Tuning an antibody Fv against an XRE family transcriptional regulator

The target is a transcriptional regulator of the XRE family, a group of helix-turn-helix DNA-binding proteins. The site in question is a patch of helices and connecting loops, rich in both acidic and basic side chains.

Target sequence: MPIRVTLDRMLLERRMSLTELCDRVGITMANLSILKTGKAKAVRFSTLEALCRELGCQPGDLLSFDDDDEEDSRDAPR

Starting Fv: VH: EVQLVESGGGLVQPGGSLRLSCAASGYTSTFYYMHWVRQAPGKGLEWIGGIFMSNGRTIFSPKFKGRFTISADTSKNTAYLQMNSLRAEDTAVYYCARALTKFVPEYWGQGTLVTVSS VL: DIQMTQSPSSLSASVGDRVTITCRASSSEKKIYVHWYQQKPGKAPKLLIYSADKLESGVPSRFSGSRSGTDFTLTISSLQPEDFATYYCQQDRGYATFGQGTKVEIK

Here is the predicted structure of the unmutated complex.
């Protein structure tokens, strides 16, 4: 059951590039890319704190739990 | 469209207190920073501090920490600046400004004048 | 604290001139991001450029920003009558800090 770190929505809302976030947090592009793609197996609390501080958010805005038996049924408005 | 309206400015005696309000409309999310920036007559811009509206966490310029406090009422989409122990040098126009990126205010109110004078 | 020193403090220019305003950060930290604002008398500041070189929506393309080390530059390629104003830089590392401003006046 995956816990995922997701950055894409927050980066878009903050109009911040991945490069700028790397600069501000002080982690490598490789490590941030692993977080952005949801492939990270772990994240340090210190890294989460820095991300939240720079993006202006809570850890819950960056973390989700998606049970494999549950699907996102949110309808697109039209 | 996003609109910010400051209120609560006016004349106050030295040593007095004043609370400014900044009401935001046209944007329903609380995932943003509200900042307070002041400008003394004929002078430049000076950042006071800010608050992340969704969780109430504040950041302050070291110059203002202790005399000024910032708070928010998320149900009203309103931020407040409490100013205590006011001095003549606190005379300024006080702006609120919304920022999605922590320190990049893209929408500004029109300001409210605070005059500290005997 | 990072201090931002703007230069010049004022300048006089004619419509059509190329205008350059510089901010220098007091720190040697090379990853400072700087934003630029325009302010007209009696009005609130308006964001022009964010993250050193990104143009804010609705801002004319004659405005541009650049970075060289701790030096940041705002350029107006061909000054227009509505561009006579005071310009501020702002850094955002740790705290928000504004430069002292540069007043652009009609010659």
């Amino acid at each position: 059951m995956p816990i995922r770190v997701t950055l894409d929505r927050m980066l878009l809302e903050r109009r911040m590039s991945l490069t700028e976030l790397c600069d501000r947090v002080g982690i490598t592009m490789a490590n941030l890319s692993i977080l952005k793609t949801g492939k990270a197996k772990a994240v340090r609390f210190s890294t989460l704190e820095a991300l939240c501080r720079e993006l202006g958010c809570q850890p819950g805005d960056l973390l989700s739990f998606d049970d494999d038996d549950e699907e996102d049924s949110r309808d697109a408005p039209r | 469209e996003v609109q910010l309206v400051e209120s609560g400015g006016g004349l106050v005696q030295p040593g007095g207190s004043l609370r400014l309000s900044c009401a935001a409309s046209g944007y329903t999310s609380t995932f943003y920073y509200m900042h307070w920036v002041r400008q003394a007559p004929g002078k430049g811009l000076e950042w006071i501090g800010g608050i992340f509206m969704s969780n109430g966490r504040t950041i302050f310029s070291p110059k203002f920490k202790g005399r000024f406090t910032i708070s928010a009422d998320t149900s009203k989409n309103t931020a407040y600046l409490q100013m205590n122990s006011l001095r003549a040098e606190d005379t300024a126009v006080y702006y609120c400004a919304r920022a999605l990126t922590k320190f990049v205010p893209e929408y500004w109110g029109q300001g409210t004048l605070v005059t500290v004078s005997s | 604290d990072i201090q931002m020193t703007q230069s010049p403090s004022s300048l006089s220019a004619s419509v059509g001139d190329r205008v350059t305003i510089t901010c220098r950060a007091s720190s040697s930290e090379k990853k400072i991001y700087v934003h630029w604002y325009q302010q007209k008398p009696g009005k609130a500041p308006k964001l022009l450029i964010y993250s050193a070189d990104k143009l804010e929506s609705g801002v004319p393309s004659r405005f541009s920003g650049s970075r060289s080390g701790t030096d940041f530059t705002l350029t107006i390629s061909s000054l227009q009558p509505e561009d006579f104003a005071t310009y501020y830089c702002q850094q955002d590392r740790g705290y928000a800090t504004f430069g002292q401003g540069t007043k652009v006046e009609i010659k």

All structures and binding effects here are model predictions, and experiments might show something different. Numbering runs sequentially along each chain and follows no antibody scheme. Binder residues carry VH or VL, and the rest belong to the target. Each step is compared with the parent sequence, meaning the best design so far. The starting Fv has no reliably modelled position on the target.

What happens with VH F52W/N55D and VL Y33R/S51R together? Predicted affinity falls. These swaps enlarge a ring and add an acid in CDR-H2, and put arginines into CDR-L1 and CDR-L2. Neither design docks convincingly, so no contact explains the loss.

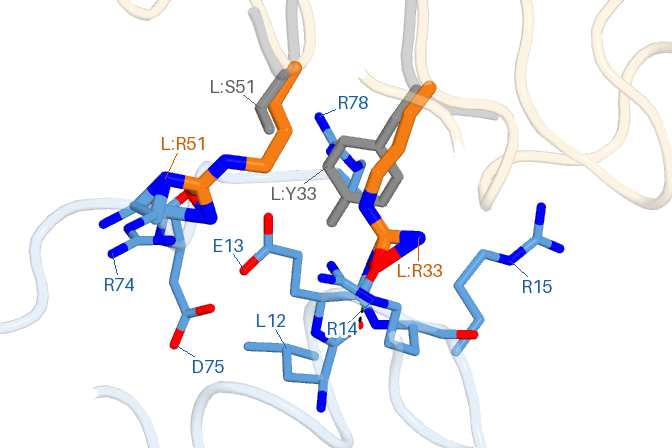
VL Y33R/S51R near target residues including E13, R14 and R15, with the old binder overlaid on the new pose, old side chains in gray, new ones in orange and the target in blue. The close-ups each come from a single predicted structure, whose polar contacts are dashed; the text counts only contacts that most of the models share.

How about VL D92N alone, in CDR-L3? It is predicted to bind worse. Asparagine keeps roughly the shape of aspartate without its charge, which suggests that the charge is useful, though there is still no dependable pose to check against.

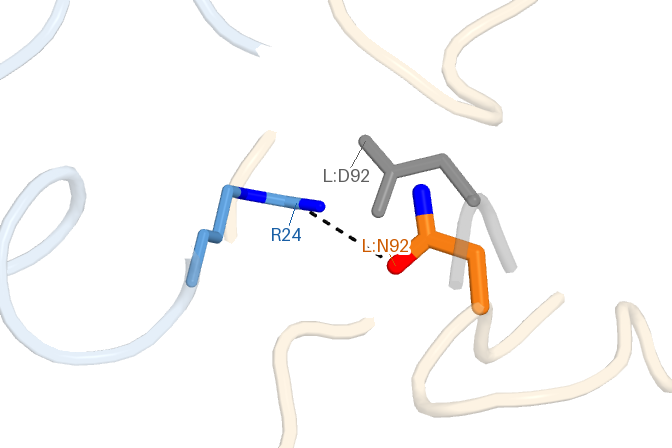
VL D92N beside target R24.

Does it matter which base sits in CDR-L1, as in VL K31R? Predicted affinity rises, and this becomes the parent sequence. Where the lysine design has no settled pose, VL R31 lies against D23 and R24 and hydrogen bonds to the backbone of R24. Both residues are positive, so the gain plausibly comes from arginine's flat guanidinium group, which offers more surface and more hydrogen bond donors.

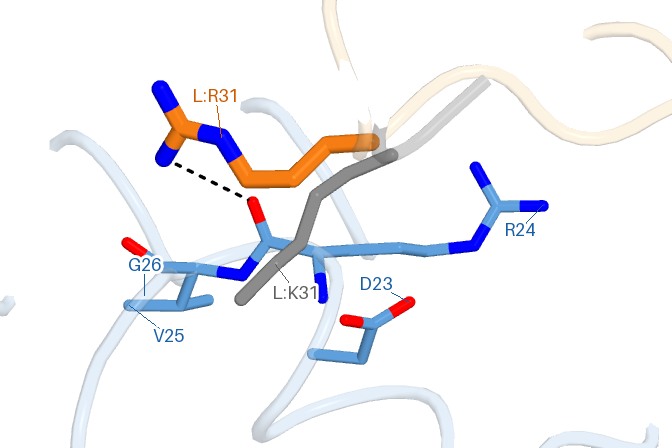
VL K31R with target D23, R24, V25 and G26, the old binder overlaid on the new pose.

What does VL D92T do to this complex? It is predicted to destabilize it severely. VL D92 forms a salt bridge with R24, and with threonine the Fv no longer docks reliably. Both neutral replacements have done worse, so this position probably needs a negative charge to pair with R24.

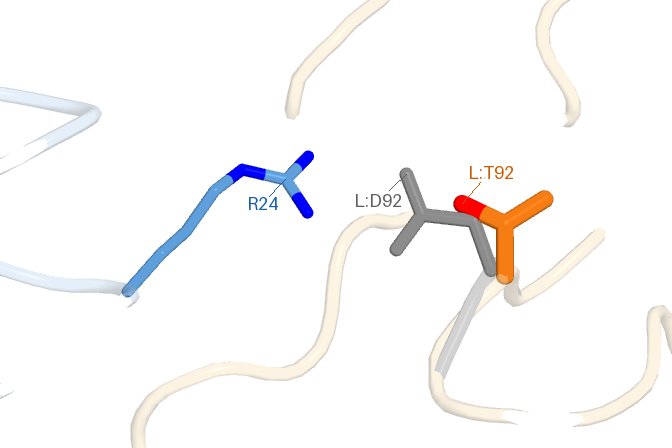
VL D92T and target R24, with the variant overlaid on the earlier pose.

Can CDR-H1 trade a ring for a branched chain, with VH Y33L? Predicted affinity is about the same, and the parent sequence stays. The tyrosine rests against R14 and G56 and hydrogen bonds to the G56 backbone, while leucine makes no lasting contact. VH K102 also leaves G56, but VH F52 moves onto it, perhaps compensating. A visible contact need not be an essential one.

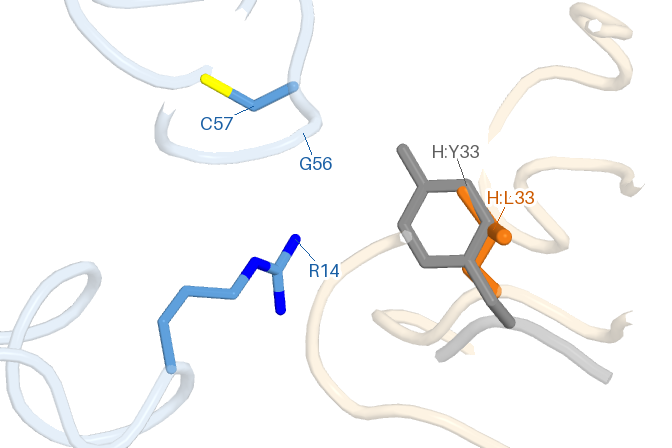
VH Y33L near target R14, G56 and C57.

What follows from VH F52Q/L100Q with VL Y33V/R93K? The design is predicted to bind far worse, and its pose becomes uncertain. In the parent sequence, VH F52 only grazes R14, and the backbone of VH L100 hydrogen bonds to it. VL Y33 lies across E20, D23 and R24 with a hydrogen bond to D23, and VL R93 makes a salt bridge with E54. Valine could hardly replace that tyrosine's reach or hydroxyl, but the blame cannot be divided among four swaps.

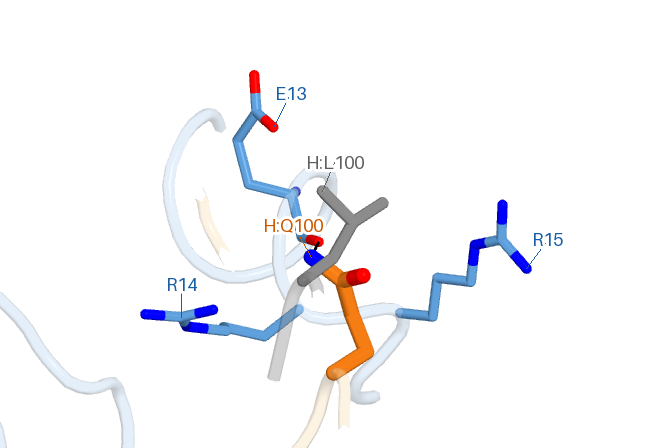
VH L100Q near target E13, R14 and R15.

And an acid opposite R15, from the framework swap VL Y50E? Predicted affinity falls sharply. The tyrosine sits against R15, and the glutamate variant has no trustworthy pose. An aromatic ring gives arginine a broad face to lie on, which an opposite charge apparently cannot replace here.

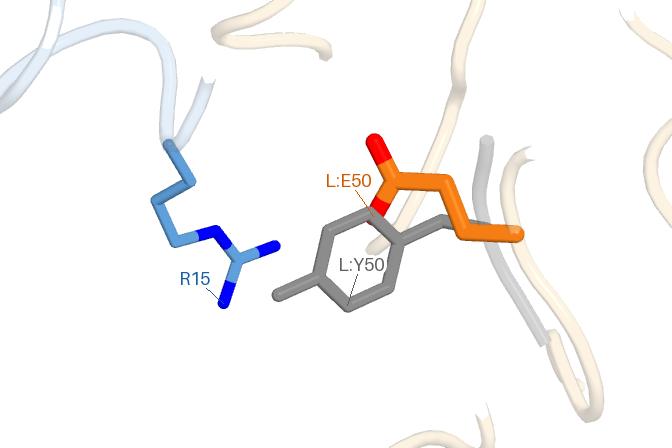
VL Y50E beside target R15.

Does VH M53F in CDR-H2 make a difference? Predicted binding is essentially unchanged, so the swap is not kept. Neither methionine nor phenylalanine holds a contact with the target, which fits the lack of effect.

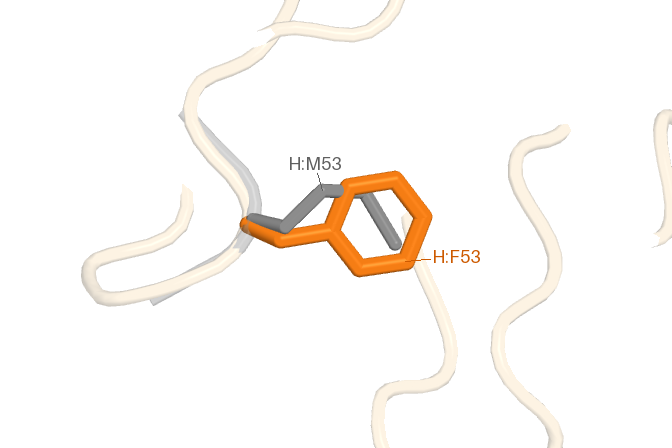
VH M53F, with no target residue close enough to be drawn.

What of VH L100V combined with VL Y50N/S51E/R93V? The set is predicted to destabilize the complex greatly, and no reliable pose remains. It removes the ring against R15 and the base paired with E54, and alters the residue whose backbone binds R14. It also puts an acid where VL S51 hydrogen bonds to the acidic E20. Any of these could contribute.

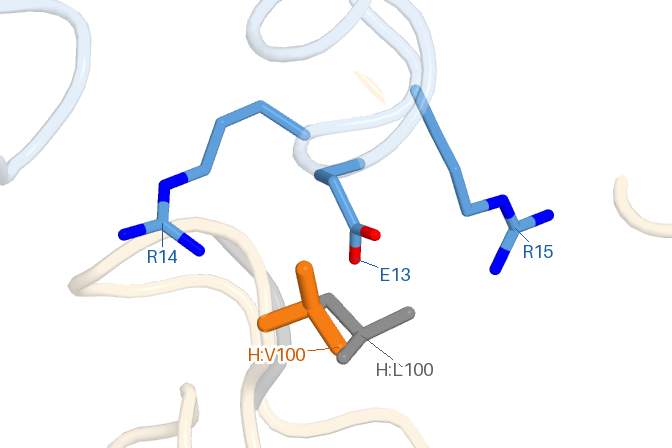
VH L100V with target E13, R14 and R15, the variant overlaid on the earlier pose.

What happens when CDR-H1 takes VH F31S? Predicted affinity rises strongly, giving a new parent sequence. The phenylalanine presses against M10, R14 and D61, whereas serine hydrogen bonds to D61 and, through its backbone, to R14. VH F52 now lies on C57 and Q58, and VH L100 on R14, although VH Y33 loses its hydrogen bond to G56 and VH K102 its packing there. A small polar residue probably suits this charged spot better and lets neighbouring loops settle in.

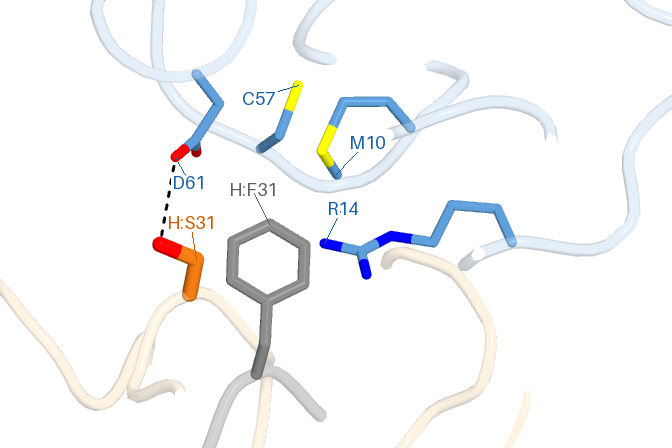
VH F31S among target M10, R14, C57 and D61.

How does the Fv respond to VH Y33R/F52Y/T101K and VL S51D? It is predicted to bind worse, with a shifted pose. VH Y52 adds a hydrogen bond to D61, VH K101 reaches M16 as well as R14, and CDR-H1 gains bonds to R9 and E13. However, VH R33 leaves G56 and only brushes Q58, and VL D51 gives up the bond to E20 and sits near the like-charged E54. VH L100 loses its bond to R14 and its packing on R15, and the salt bridge from VH E106 to R15 breaks. The new contacts seem not to repay these losses.

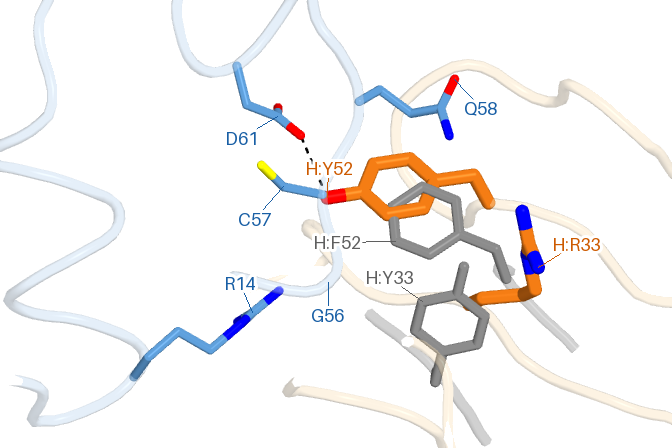
VH F52Y/Y33R near target R14, G56, C57, Q58 and D61.

What about VL S51L by itself, in CDR-L2? Predicted affinity drops steeply. Serine's hydrogen bond to E20 is replaced by leucine lying against R24. VL K54 gains packing on E20, but VL Y33 loses it, and VL R31 comes off D23. The larger, nonpolar side chain probably both forfeits a bond and disturbs CDR-L1.

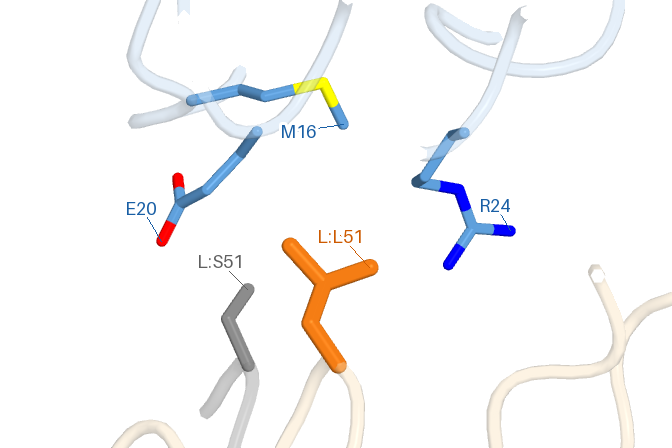
VL S51L with target M16, E20 and R24.

Lysine or arginine in CDR-H3: what does VH K102R do? Predicted affinity holds about level, and the parent sequence stands. Lysine only skims R53 and G56, while arginine lies against R53, bringing two positive charges close. Packing and repulsion may roughly cancel.

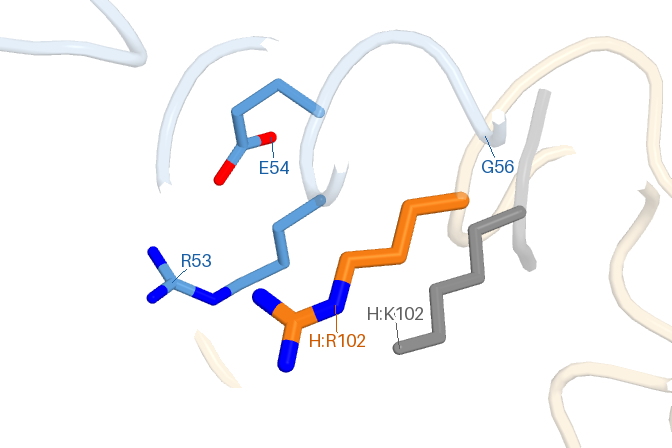
VH K102R near target R53, E54 and G56.

Where do VH Y33P/F52M and VL R31A/Y33P lead? The variant is predicted to bind much worse. VH P33 still touches G56, and VH M52 moves from C57 and Q58 to G56 and C57. VL A31 keeps only D23, while VL P33 keeps only R24 and loses the hydrogen bond to D23. New contacts from VH to Q58, M16 and R53 do not rescue it. The thinner CDR-L1 surface is a likely cause, though prolines may also distort both loops.

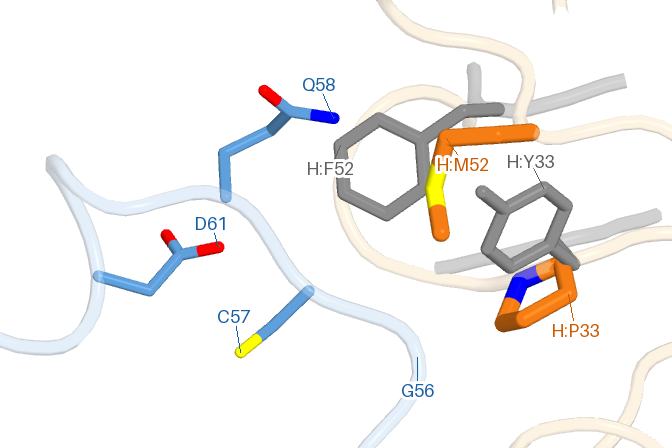
VH F52M/Y33P near target G56, C57, Q58 and D61.

What comes of VH M53I/K102R/P105F with VL K54N? Together they are predicted to stabilize the complex, and all four enter the parent sequence. VH positions 53 and 105 have no lasting target contact before or after. VH R102 again lies against R53, and VL N54 merely grazes E20, where lysine made a salt bridge. These contacts do not explain the gain. VH K102R was neutral alone, and no single swap can be credited.

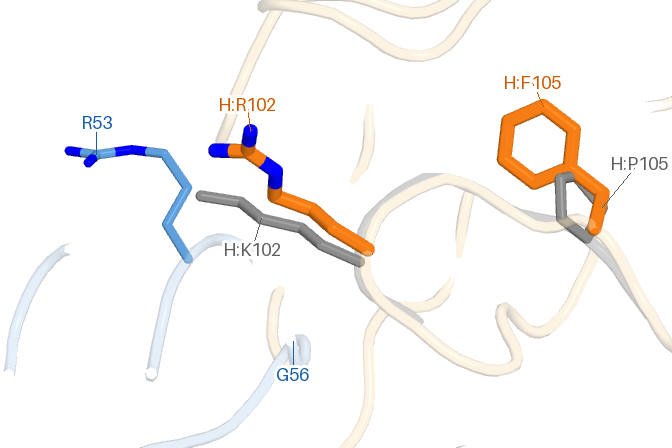
VH K102R/P105F near target R53 and G56.

Does a larger ring matter, as in VH Y33W? Predicted binding stays much the same, so tyrosine remains. Both rings rest on G56, and the hydrogen bond from VL R31 simply moves from the backbone of R24 to that of D23. As with leucine earlier, this position appears tolerant.

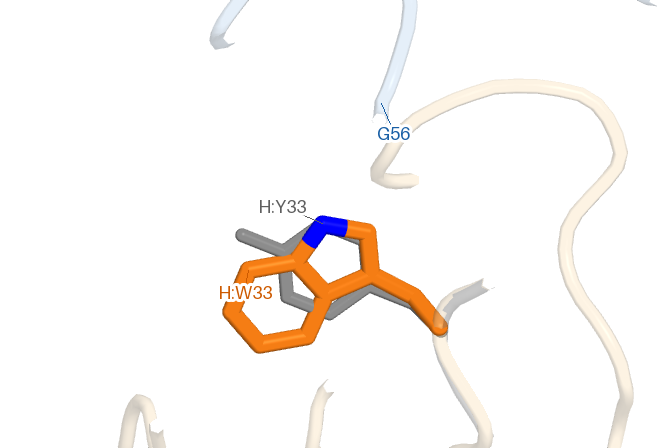
VH Y33W beside target G56.

And VH Y33D/R102H/E106L together with VL R31T? Predicted affinity falls a long way. VH H102 moves from R53 to form hydrogen bonds with R24 and E54, and VH S54 gains contacts with C57 and Q58. But VH D33 leaves G56, VH L106 touches R15 without the salt bridge, and VL T31 retains only D23. VH S31 also loses its bond to D61, and VH F52 comes away from C57 and Q58. Established contacts again appear to be worth more than their replacements.

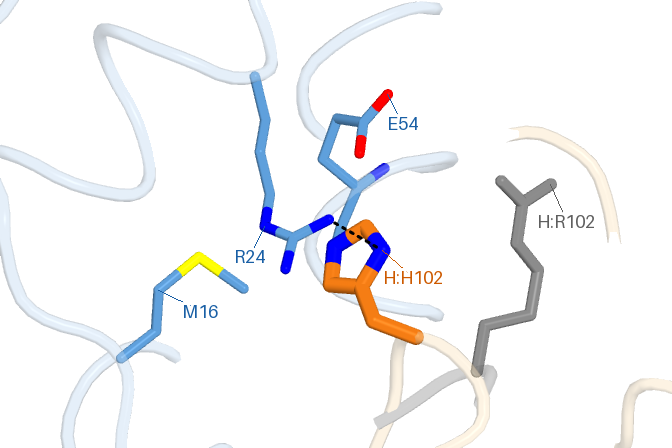
VH R102H with target M16, R24 and E54, the old binder overlaid on the new pose.

The best design overall carries VH F31S/M53I/K102R/P105F and VL K31R/K54N. It is predicted to bind far better than the starting Fv, with moderate confidence in the modelled interface.

Final Fv: VH: EVQLVESGGGLVQPGGSLRLSCAASGYTSTSYYMHWVRQAPGKGLEWIGGIFISNGRTIFSPKFKGRFTISADTSKNTAYLQMNSLRAEDTAVYYCARALTRFVFEYWGQGTLVTVSS VL: DIQMTQSPSSLSASVGDRVTITCRASSSEKRIYVHWYQQKPGKAPKLLIYSADNLESGVPSRFSGSRSGTDFTLTISSLQPEDFATYYCQQDRGYATFGQGTKVEIK

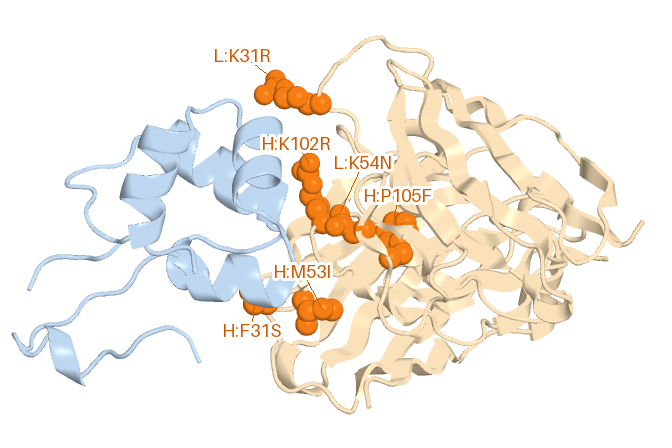
The whole final complex, with the target in pale blue, the binder in pale orange and side chains that differ from the start as orange spheres.

So what does this target want? Judging by single swaps, the predictions favor a small polar residue at VH 31 for D61 and R14, and arginine at VL 31 against D23 and R24. They also favor an acid at VL 92 for R24, an aromatic ring at VL 50 against R15, and a small hydrogen bond donor at VL 51 for E20.

Other contacts look worth keeping, though they are changed only in groups or not at all. VL Y33 spans E20, D23 and R24, VL R93 pairs with E54, and the acids VH E106 and VL E56 pair with R15. VH L100 and T101 lie against R14, VH F52 covers C57 and Q58, and VH N55 hydrogen bonds to Q58. There is more freedom at VH 53, among large nonpolar or aromatic residues at VH 33, and between the two bases at VH 102.

The predictions argue against neutralizing VL 92, putting bulky nonpolar residues at VH 31 or VL 51, trading the VL 50 ring for an acid, and replacing several established contacts at once.